The target is a DUF2969 domain-containing protein from Fructilactobacillus.

Target sequence: MMARRKKEIEITVIDNPEDSNVRLVQINGHTIGTITQSDNRFDCVVGDSIFHEKSEEEALHQVVREYNLHQR

Starting antibody Fv, numbered sequentially along each chain (H: marks heavy-chain residues, L: marks light-chain residues, and target residues have no prefix): VH: QVQLVQSGAEVKKPGSSVKVSCKASGGFSDPDLVSWVRQAPGQGLEYLGYILMFLLTARYNQKFKGRVTITADKSTSTAYMELSSLRSEDTAVYYCARLVAGFGGEPPKMYWGQGTMVTVSS VL: DVVMTQSPLSLPVTLGQPASISCRSSQSLLDPDGYNFLYWFQQRPGQSPRRLIYKASNRDSGVPDRFSGSGSGTDFTLKISRVEAEDVGVYYCMQTPQYPETFGQGTKLEIK

All the structures and binding effects described here are predicted by computation, and none has been measured.

## Trial 1: The three light-chain loops

The changes L:Asp33Ser, L:Phe37Leu, L:Lys55Trp and L:Thr96Leu are together predicted to be beneficial, and this variant becomes the incumbent.

L:Ser33 gives up the aspartate's salt bridge to Arg72 and hydrogen bond to Ser49, but bonds to Asp48 without placing a negative charge beside it. L:Trp55 lies against Leu69 and His70, while the two leucines keep their predecessors' contacts. Less repulsion and broader packing may explain the gain, though no single change can take the credit.

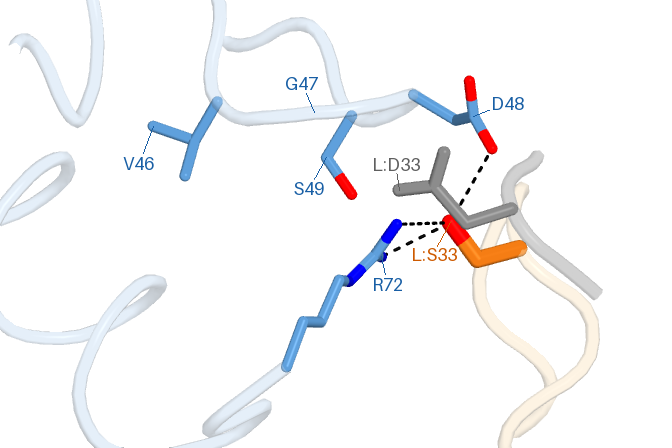
L:Asp33Ser near Asp48, Ser49 and Arg72, with the old side chain gray, the new one orange and target residues blue. The close-ups each come from a single predicted structure, whose polar contacts are dashed; the text follows the consensus of the predictions, so the two can differ.

## Trial 2: CDR-H2 and both third loops

Combining H:Leu52Phe, H:Gly102Asp and L:Glu101Asp is computed to be unfavorable, so the incumbent stays.

H:Phe52 adds Ile11 and Leu60 to the leucine's contacts with His61 and Val64, and L:Asp101 still pairs with Arg65. H:Asp102, however, loses the glycine's backbone hydrogen bond to Gln71. Glycine may allow a loop shape that aspartate resists.

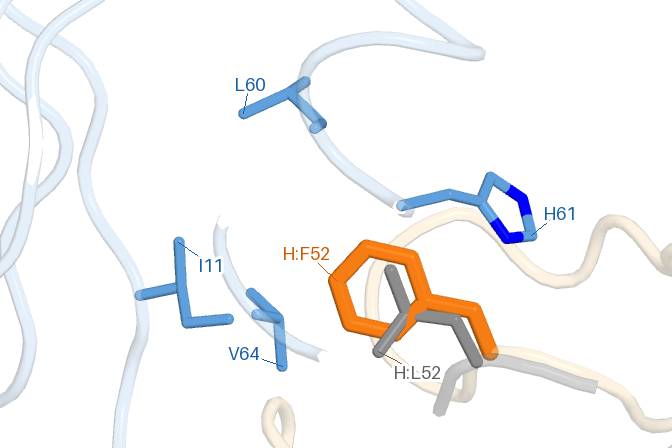
H:Leu52Phe among Ile11, Leu60, His61 and Val64.

## Trial 3: Larger heavy-chain residues

A variant with H:Arg59Trp, H:Gly102Arg, H:Phe103Tyr and L:Tyr35Leu is far inferior by the score and is dropped.

H:Trp59 only grazes His61, where the arginine rested, and L:Leu35 contacts Arg72 instead of His70. H:Arg102 keeps the backbone bond to Gln71, and H:Tyr103 adds Ile27 and Asn28. Poorer packing at the two histidines could contribute, but the contacts do not fully explain so large a loss.

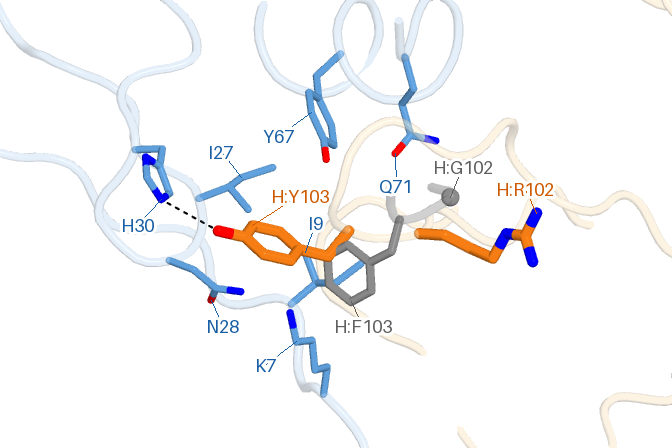
H:Phe103Tyr and H:Gly102Arg with Ile9, Ile27, Asn28 and Gln71.

## Trial 4: Position 99 in each chain, plus CDR-L2

H:Leu99Gly, L:Trp55Lys and L:Tyr99Glu are predicted to be helpful as a set, and all three carry forward.

L:Tyr99 hardly reached Arg65, whereas L:Glu99 lies against it and forms a salt bridge, giving that arginine a second acidic partner alongside L:Glu101. The restored L:Lys55 hydrogen-bonds to the His70 backbone, and H:Gly99 gives up the leucine's contact with Asn68. The new charge pair is a plausible source of the gain, although it is not tested alone.

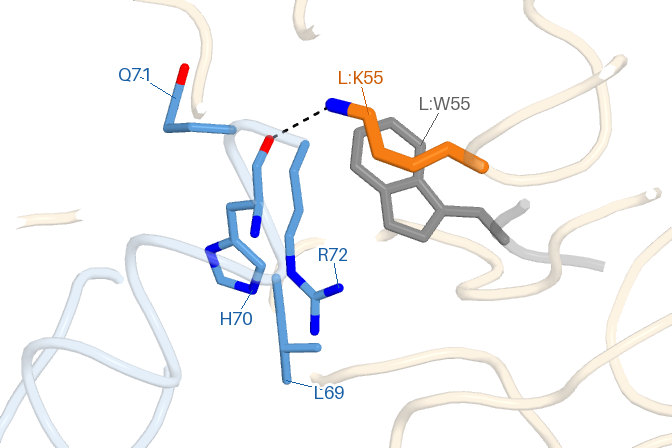
L:Trp55Lys beside Leu69, His70, Gln71 and Arg72.

## Trial 5: Two neighbors of Arg65

Pairing H:Tyr50Leu with L:Glu99Gln is predicted to be strongly deleterious, and neither is kept.

H:Tyr50 hydrogen-bonds to both His61 and Arg65, while leucine, shorter and without a hydroxyl, scarcely reaches either. L:Gln99 has about the size of glutamate but no charge, and makes no stable target contact. Arg65 thus loses two polar partners at once, which probably accounts for much of the penalty.

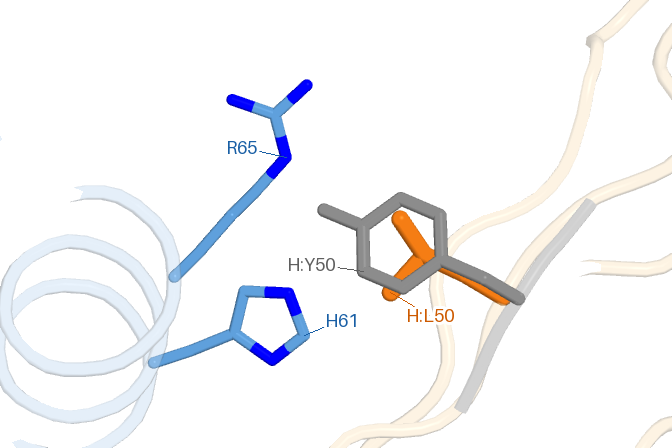
H:Tyr50Leu next to His61 and Arg65.

## Trial 6: Nonpolar residues of CDR-H1 and CDR-H2

Together, H:Leu33Asn, H:Leu52Lys, H:Phe54Val and H:Leu55Ile are computed to be highly unfavorable. The incumbent stands.

The variant cannot be placed reliably on the target, so its contacts are unknown. In the incumbent, H:Leu52, H:Phe54 and H:Leu55 cover a nonpolar patch that includes Ile11, Val13, Leu60 and Val64. Introducing a charge there while shrinking the aromatic residue would be expected to spoil the fit.

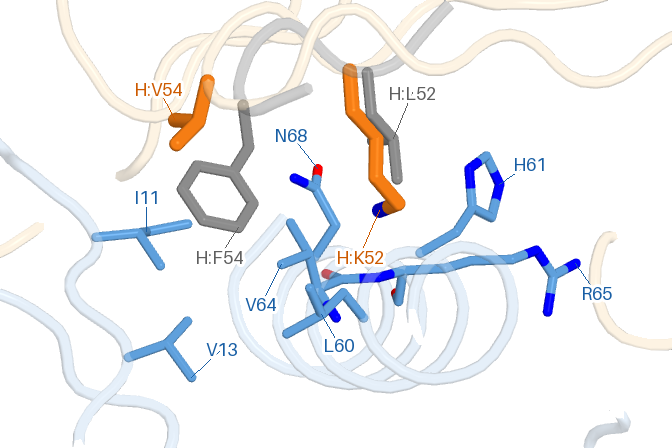
H:Leu52Lys and H:Phe54Val, overlaid on the earlier pose, near Ile11, Val13, Leu60 and Val64.

## Trial 7: Tyrosines in and out

The set H:Tyr50Gln, H:Phe103Tyr, L:Tyr35His and L:Leu96Tyr is predicted to be very harmful and is discarded.

H:Gln50 keeps a hydrogen bond to His61 but loses the ring's packing there and the bond to Arg65. The other changes look benign: H:Tyr103 still touches Ile27 and Asn28, L:His35 bonds to His70, and L:Tyr96 bonds to Arg65. As in trial 5, suspicion falls on the removal of H:Tyr50.

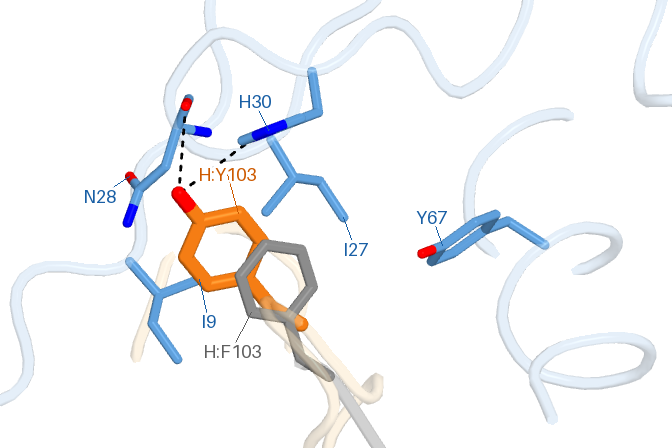
H:Phe103Tyr with Ile27, Asn28 and His30.

## Trial 8: Changes across three loops

With H:Phe54Leu, H:Ala101Glu, H:Pro108Gly and L:Pro32Ser, the design is much inferior by the score, leaving the incumbent in place.

H:Leu54 reaches Ile11 and Leu60 but misses Val13. H:Gly108 loses most of the proline's contact with Gln71 and Arg72, and may loosen CDR-H3. H:Glu101 now rests on Tyr67 and L:Ser32 bonds to Ser49, apparently without making up the difference.

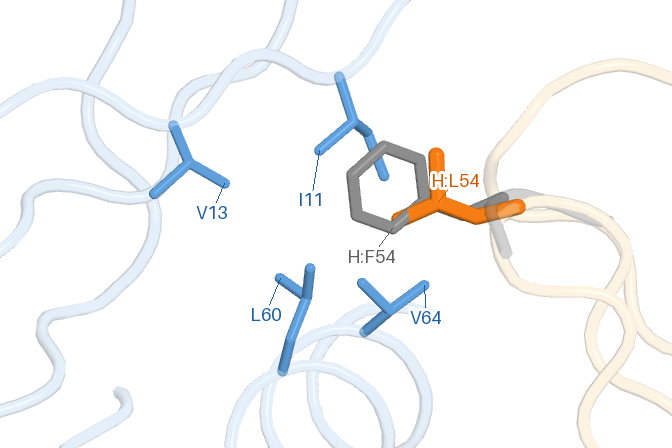
H:Phe54Leu facing Ile11, Val13, Leu60 and Val64.

## Trial 9: The first loop of each chain

Introducing H:Leu33Phe, L:Asp31Tyr and L:Pro32Leu is predicted to be deleterious, so none is retained.

L:Tyr31 replaces a like-charge approach to Glu66 with a hydrogen bond and adds packing, which looks attractive. But H:Phe33 largely loses the leucine's contacts with Asn68 and Arg72, L:Leu32 no longer touches Ser49, and L:Tyr35 comes away from His70. The larger rings may be displacing their neighbors.

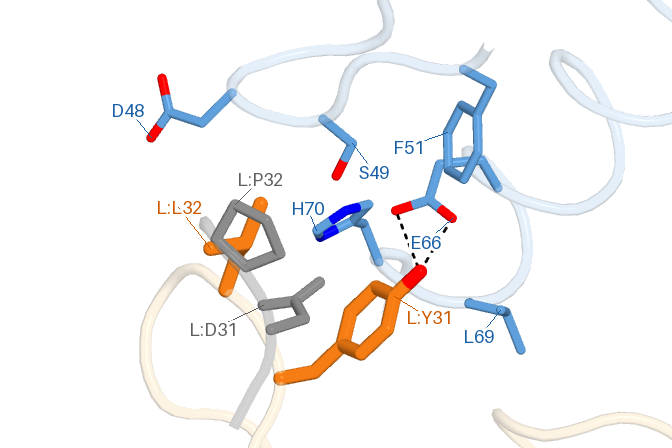
L:Asp31Tyr and L:Pro32Leu near Asp48, Ser49, Glu66 and His70.

## Trial 10: The heavy-chain loops and CDR-L3

H:Asp30Leu, H:Phe54Ile, H:Pro108His and L:Glu99Arg are jointly computed to be very unfavorable and are set aside.

The binder shifts on the target. H:Leu30 touches Ile9 but lacks the aspartate's hydrogen bonds to the backbone of Ile9 and Ile11, and H:Ile54 leaves Val13 and Leu60. L:Arg99 cannot form the salt bridge to Arg65 and would be expected to repel it. H:His108 bonds to the Arg72 backbone, which seems small compensation.

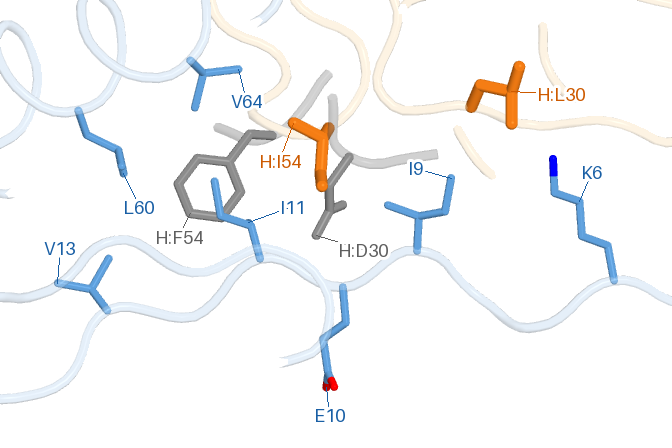
H:Phe54Ile and H:Asp30Leu with Ile9, Glu10, Ile11, Val13 and Leu60.

## Trial 11: Two charged residues

The pair H:Arg59Gln and L:Asp31Tyr is predicted to be harmful, and the incumbent is unchanged.

H:Gln59 preserves the contact with His61, and L:Tyr31 again bonds to Glu66. The visible losses are indirect: L:Pro32 leaves Asp48 and Ser49, and L:Glu101 loses its salt bridge to Arg65. Both variants carrying L:Tyr31 fall behind, which suggests that the ring fits this loop poorly despite its own contacts.

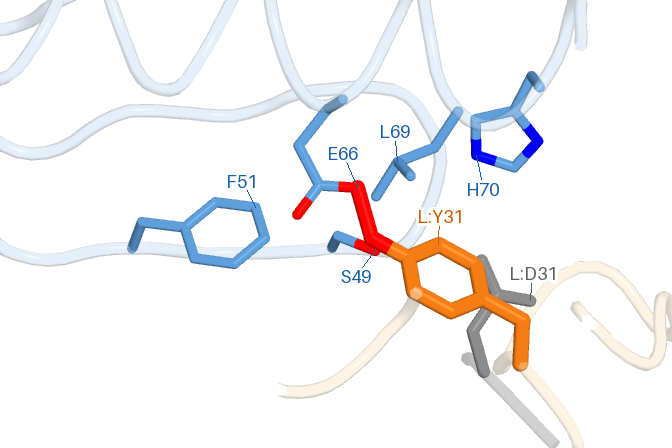
L:Asp31Tyr beside Ser49, Glu66 and His70.

## Trial 12: Four heavy-chain positions

Making H:Asp30Ile, H:Phe54Tyr, H:Leu55Phe and H:Pro108Leu at once is predicted to be severely deleterious. None carries forward.

No dependable binding pose emerges, so any explanation rests on the old contacts. Isoleucine cannot reproduce the side-chain hydrogen bond from H:Asp30 to the Ile11 backbone. An added hydroxyl on H:Tyr54 and a ring on H:Phe55 might also crowd the nonpolar surface around Leu60.

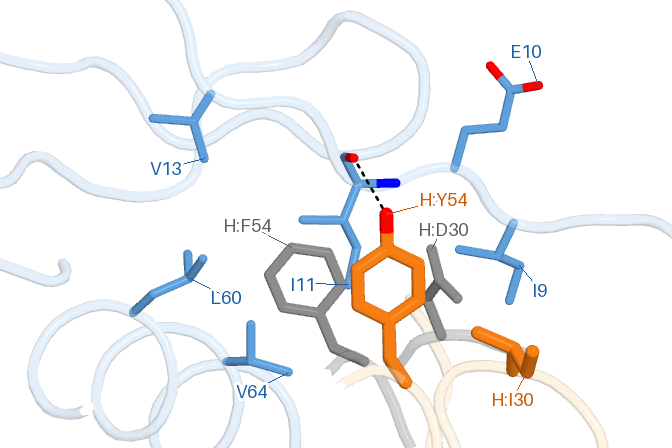
H:Phe54Tyr and H:Asp30Ile shown with Ile9, Ile11, Val13 and Leu60.

## Trial 13: CDR-L1 and CDR-L2

L:Pro32Leu with L:Lys55His is predicted to be neutral, so the incumbent holds.

L:Leu32 makes little of the proline's contact with Asp48 and Ser49, but neighboring L:Ser33 gains hydrogen bonds to both. L:His55 bonds to the backbone of Leu69 in place of His70, and rests against His70. These exchanges appear to balance out.

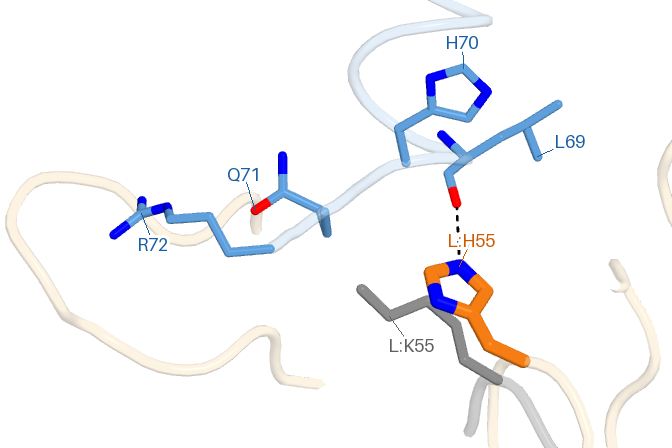
L:Lys55His alongside Leu69, His70, Gln71 and Arg72.

## Trial 14: CDR-H1 and CDR-H3

The changes H:Ser29His and H:Pro108Glu are predicted to be harmless, but bring no advantage and are not adopted.

H:His29 makes fuller contact with Ile9, and H:Glu108 lies against Gln71 and Arg72 as the proline did. Proline itself therefore seems dispensable here. So does the backbone bond between H:Gly102 and Gln71, which disappears at no net cost.

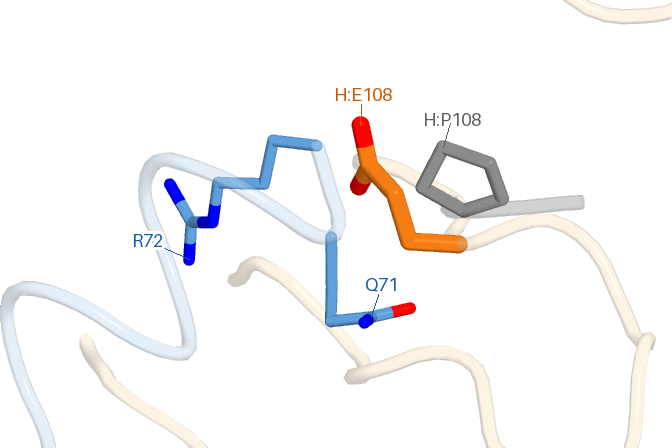
H:Pro108Glu next to Gln71 and Arg72.

## Trial 15: Two prolines

A variant carrying H:Pro31Ile and L:Pro32Ser is about level by the score and does not replace the incumbent.

H:Ile31 loses Tyr67 but still covers Ile9, Ile11 and Ile27 and keeps the backbone bond to Asn68, so another nonpolar residue can apparently serve. L:Ser32 trades packing for a hydrogen bond to Ser49. The L:Glu101 salt bridge also goes, making its loss a doubtful sole explanation for trial 11.

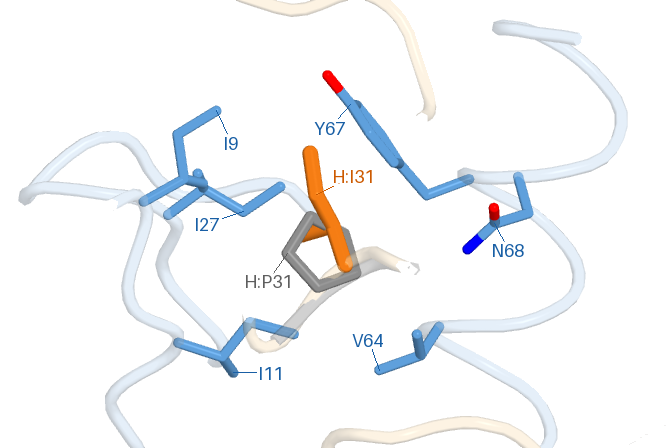
H:Pro31Ile among Ile9, Ile11, Ile27, Tyr67 and Asn68.

## Trial 16: CDR-H1 and CDR-L3

Combining H:Asp30Leu and L:Leu96Val is computed to be strongly unfavorable, and both are dropped.

L:Val96 retains the leucine's backbone bond to Arg65 and its contact with Leu69. H:Leu30, in contrast, loses the hydrogen bonds to Ile9 and Ile11 and only brushes Ile9, while CDR-H2 contacts rearrange. This points to H:Asp30 as an anchor, probably because exposed target backbone needs a polar partner.

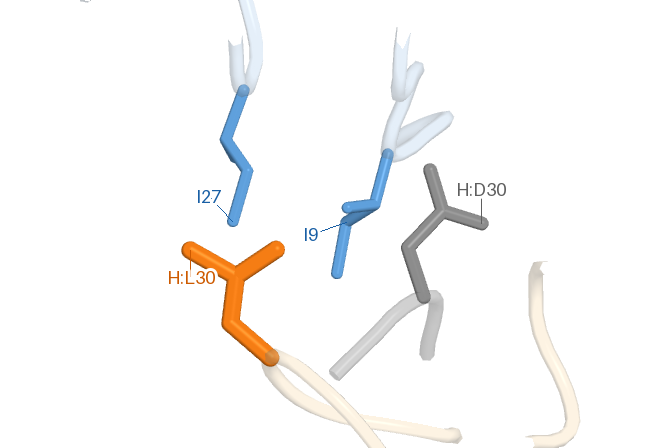
H:Asp30Leu near Ile9 and Ile27, with the old binder overlaid on the new pose.

## Trial 17: CDR-L1 and CDR-L3

L:Ser33Asp and L:Leu96Thr, both returns to starting residues, give a design that is superior by the score. It becomes the incumbent.

Where the serine made only glancing contact, L:Asp33 sits against Gly47 and Asp48 and hydrogen-bonds to the Asp48 backbone, Ser49 and Gln71. These bonds may outweigh its closeness to the negative charges of Asp48 and Glu66. L:Thr96 keeps the leucine's contacts and adds packing and a hydrogen bond at His70. The opposite changes were part of trial 1, a reminder that a favorable set does not vouch for each member.

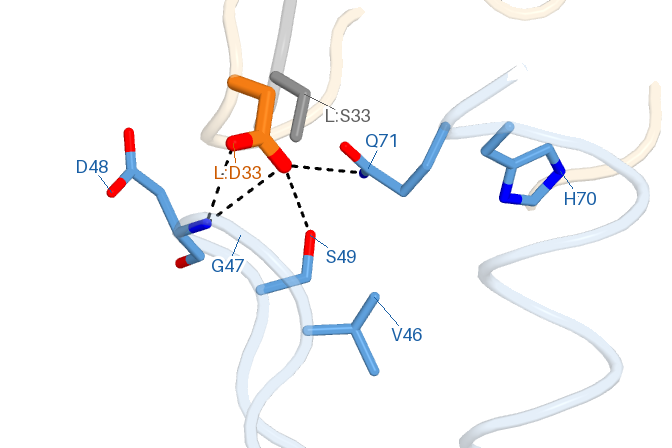
L:Ser33Asp with Gly47, Asp48, Ser49 and Gln71.

## Trial 18: CDR-H2 and CDR-L3

H:Phe54Met plus L:Glu99Gly is predicted to be harmful, so the incumbent remains.

Like leucine in trial 8, H:Met54 reaches Ile11 and Leu60 but not Val13. L:Gly99 has no side chain to offer Arg65, so both the packing and the salt bridge vanish. Either loss could explain the result.

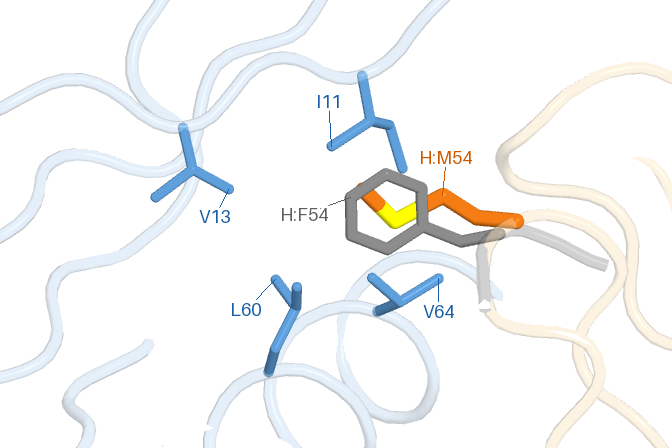
H:Phe54Met facing Ile11, Val13, Leu60 and Val64.

## What the predictions favor

The best design overall comes from trial 17 and is far superior to the start by the score. Its net changes are H:Leu99Gly, L:Phe37Leu and L:Tyr99Glu.

Final sequence: VH: QVQLVQSGAEVKKPGSSVKVSCKASGGFSDPDLVSWVRQAPGQGLEYLGYILMFLLTARYNQKFKGRVTITADKSTSTAYMELSSLRSEDTAVYYCARGVAGFGGEPPKMYWGQGTMVTVSS VL: DVVMTQSPLSLPVTLGQPASISCRSSQSLLDPDGYNLLYWFQQRPGQSPRRLIYKASNRDSGVPDRFSGSGSGTDFTLKISRVEAEDVGVYYCMQTPQEPETFGQGTKLEIK

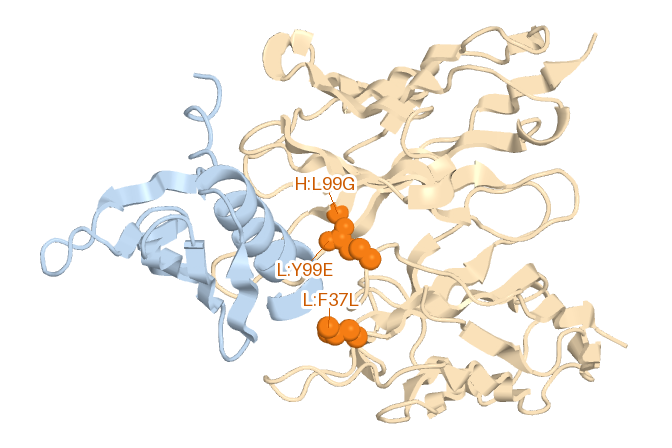
The whole final complex, with the target pale blue, the binder pale orange and side chains that differ from the start as orange spheres.

Every trial combines changes, so preferences at single positions are inferences. On the heavy chain, the predictions favor H:Asp30 as a short polar partner for the target backbone at Ile9 and Ile11, followed by a nonpolar residue such as H:Pro31. They favor the ring of H:Phe54, which spans Ile11, Val13 and Leu60, with H:Leu52 and H:Leu55 completing the hydrophobic cover. H:Tyr50 supplies both a ring and a hydroxyl to His61 and Arg65.

On the light chain, they favor acids facing Arg65, particularly L:Glu99, and small hydrogen-bonding side chains, namely L:Asp33 near Ser49 and L:Thr96 near His70. There is some latitude at H:Ser29, H:Pro108, L:Pro32 and L:Lys55.

The changes to avoid, by these predictions, are hydrophobic replacements for H:Asp30, nonaromatic ones for H:Tyr50 or H:Phe54, added charge on the nonpolar patch, a bulky ring in place of L:Asp31, and removal or reversal of the charge on L:Glu99.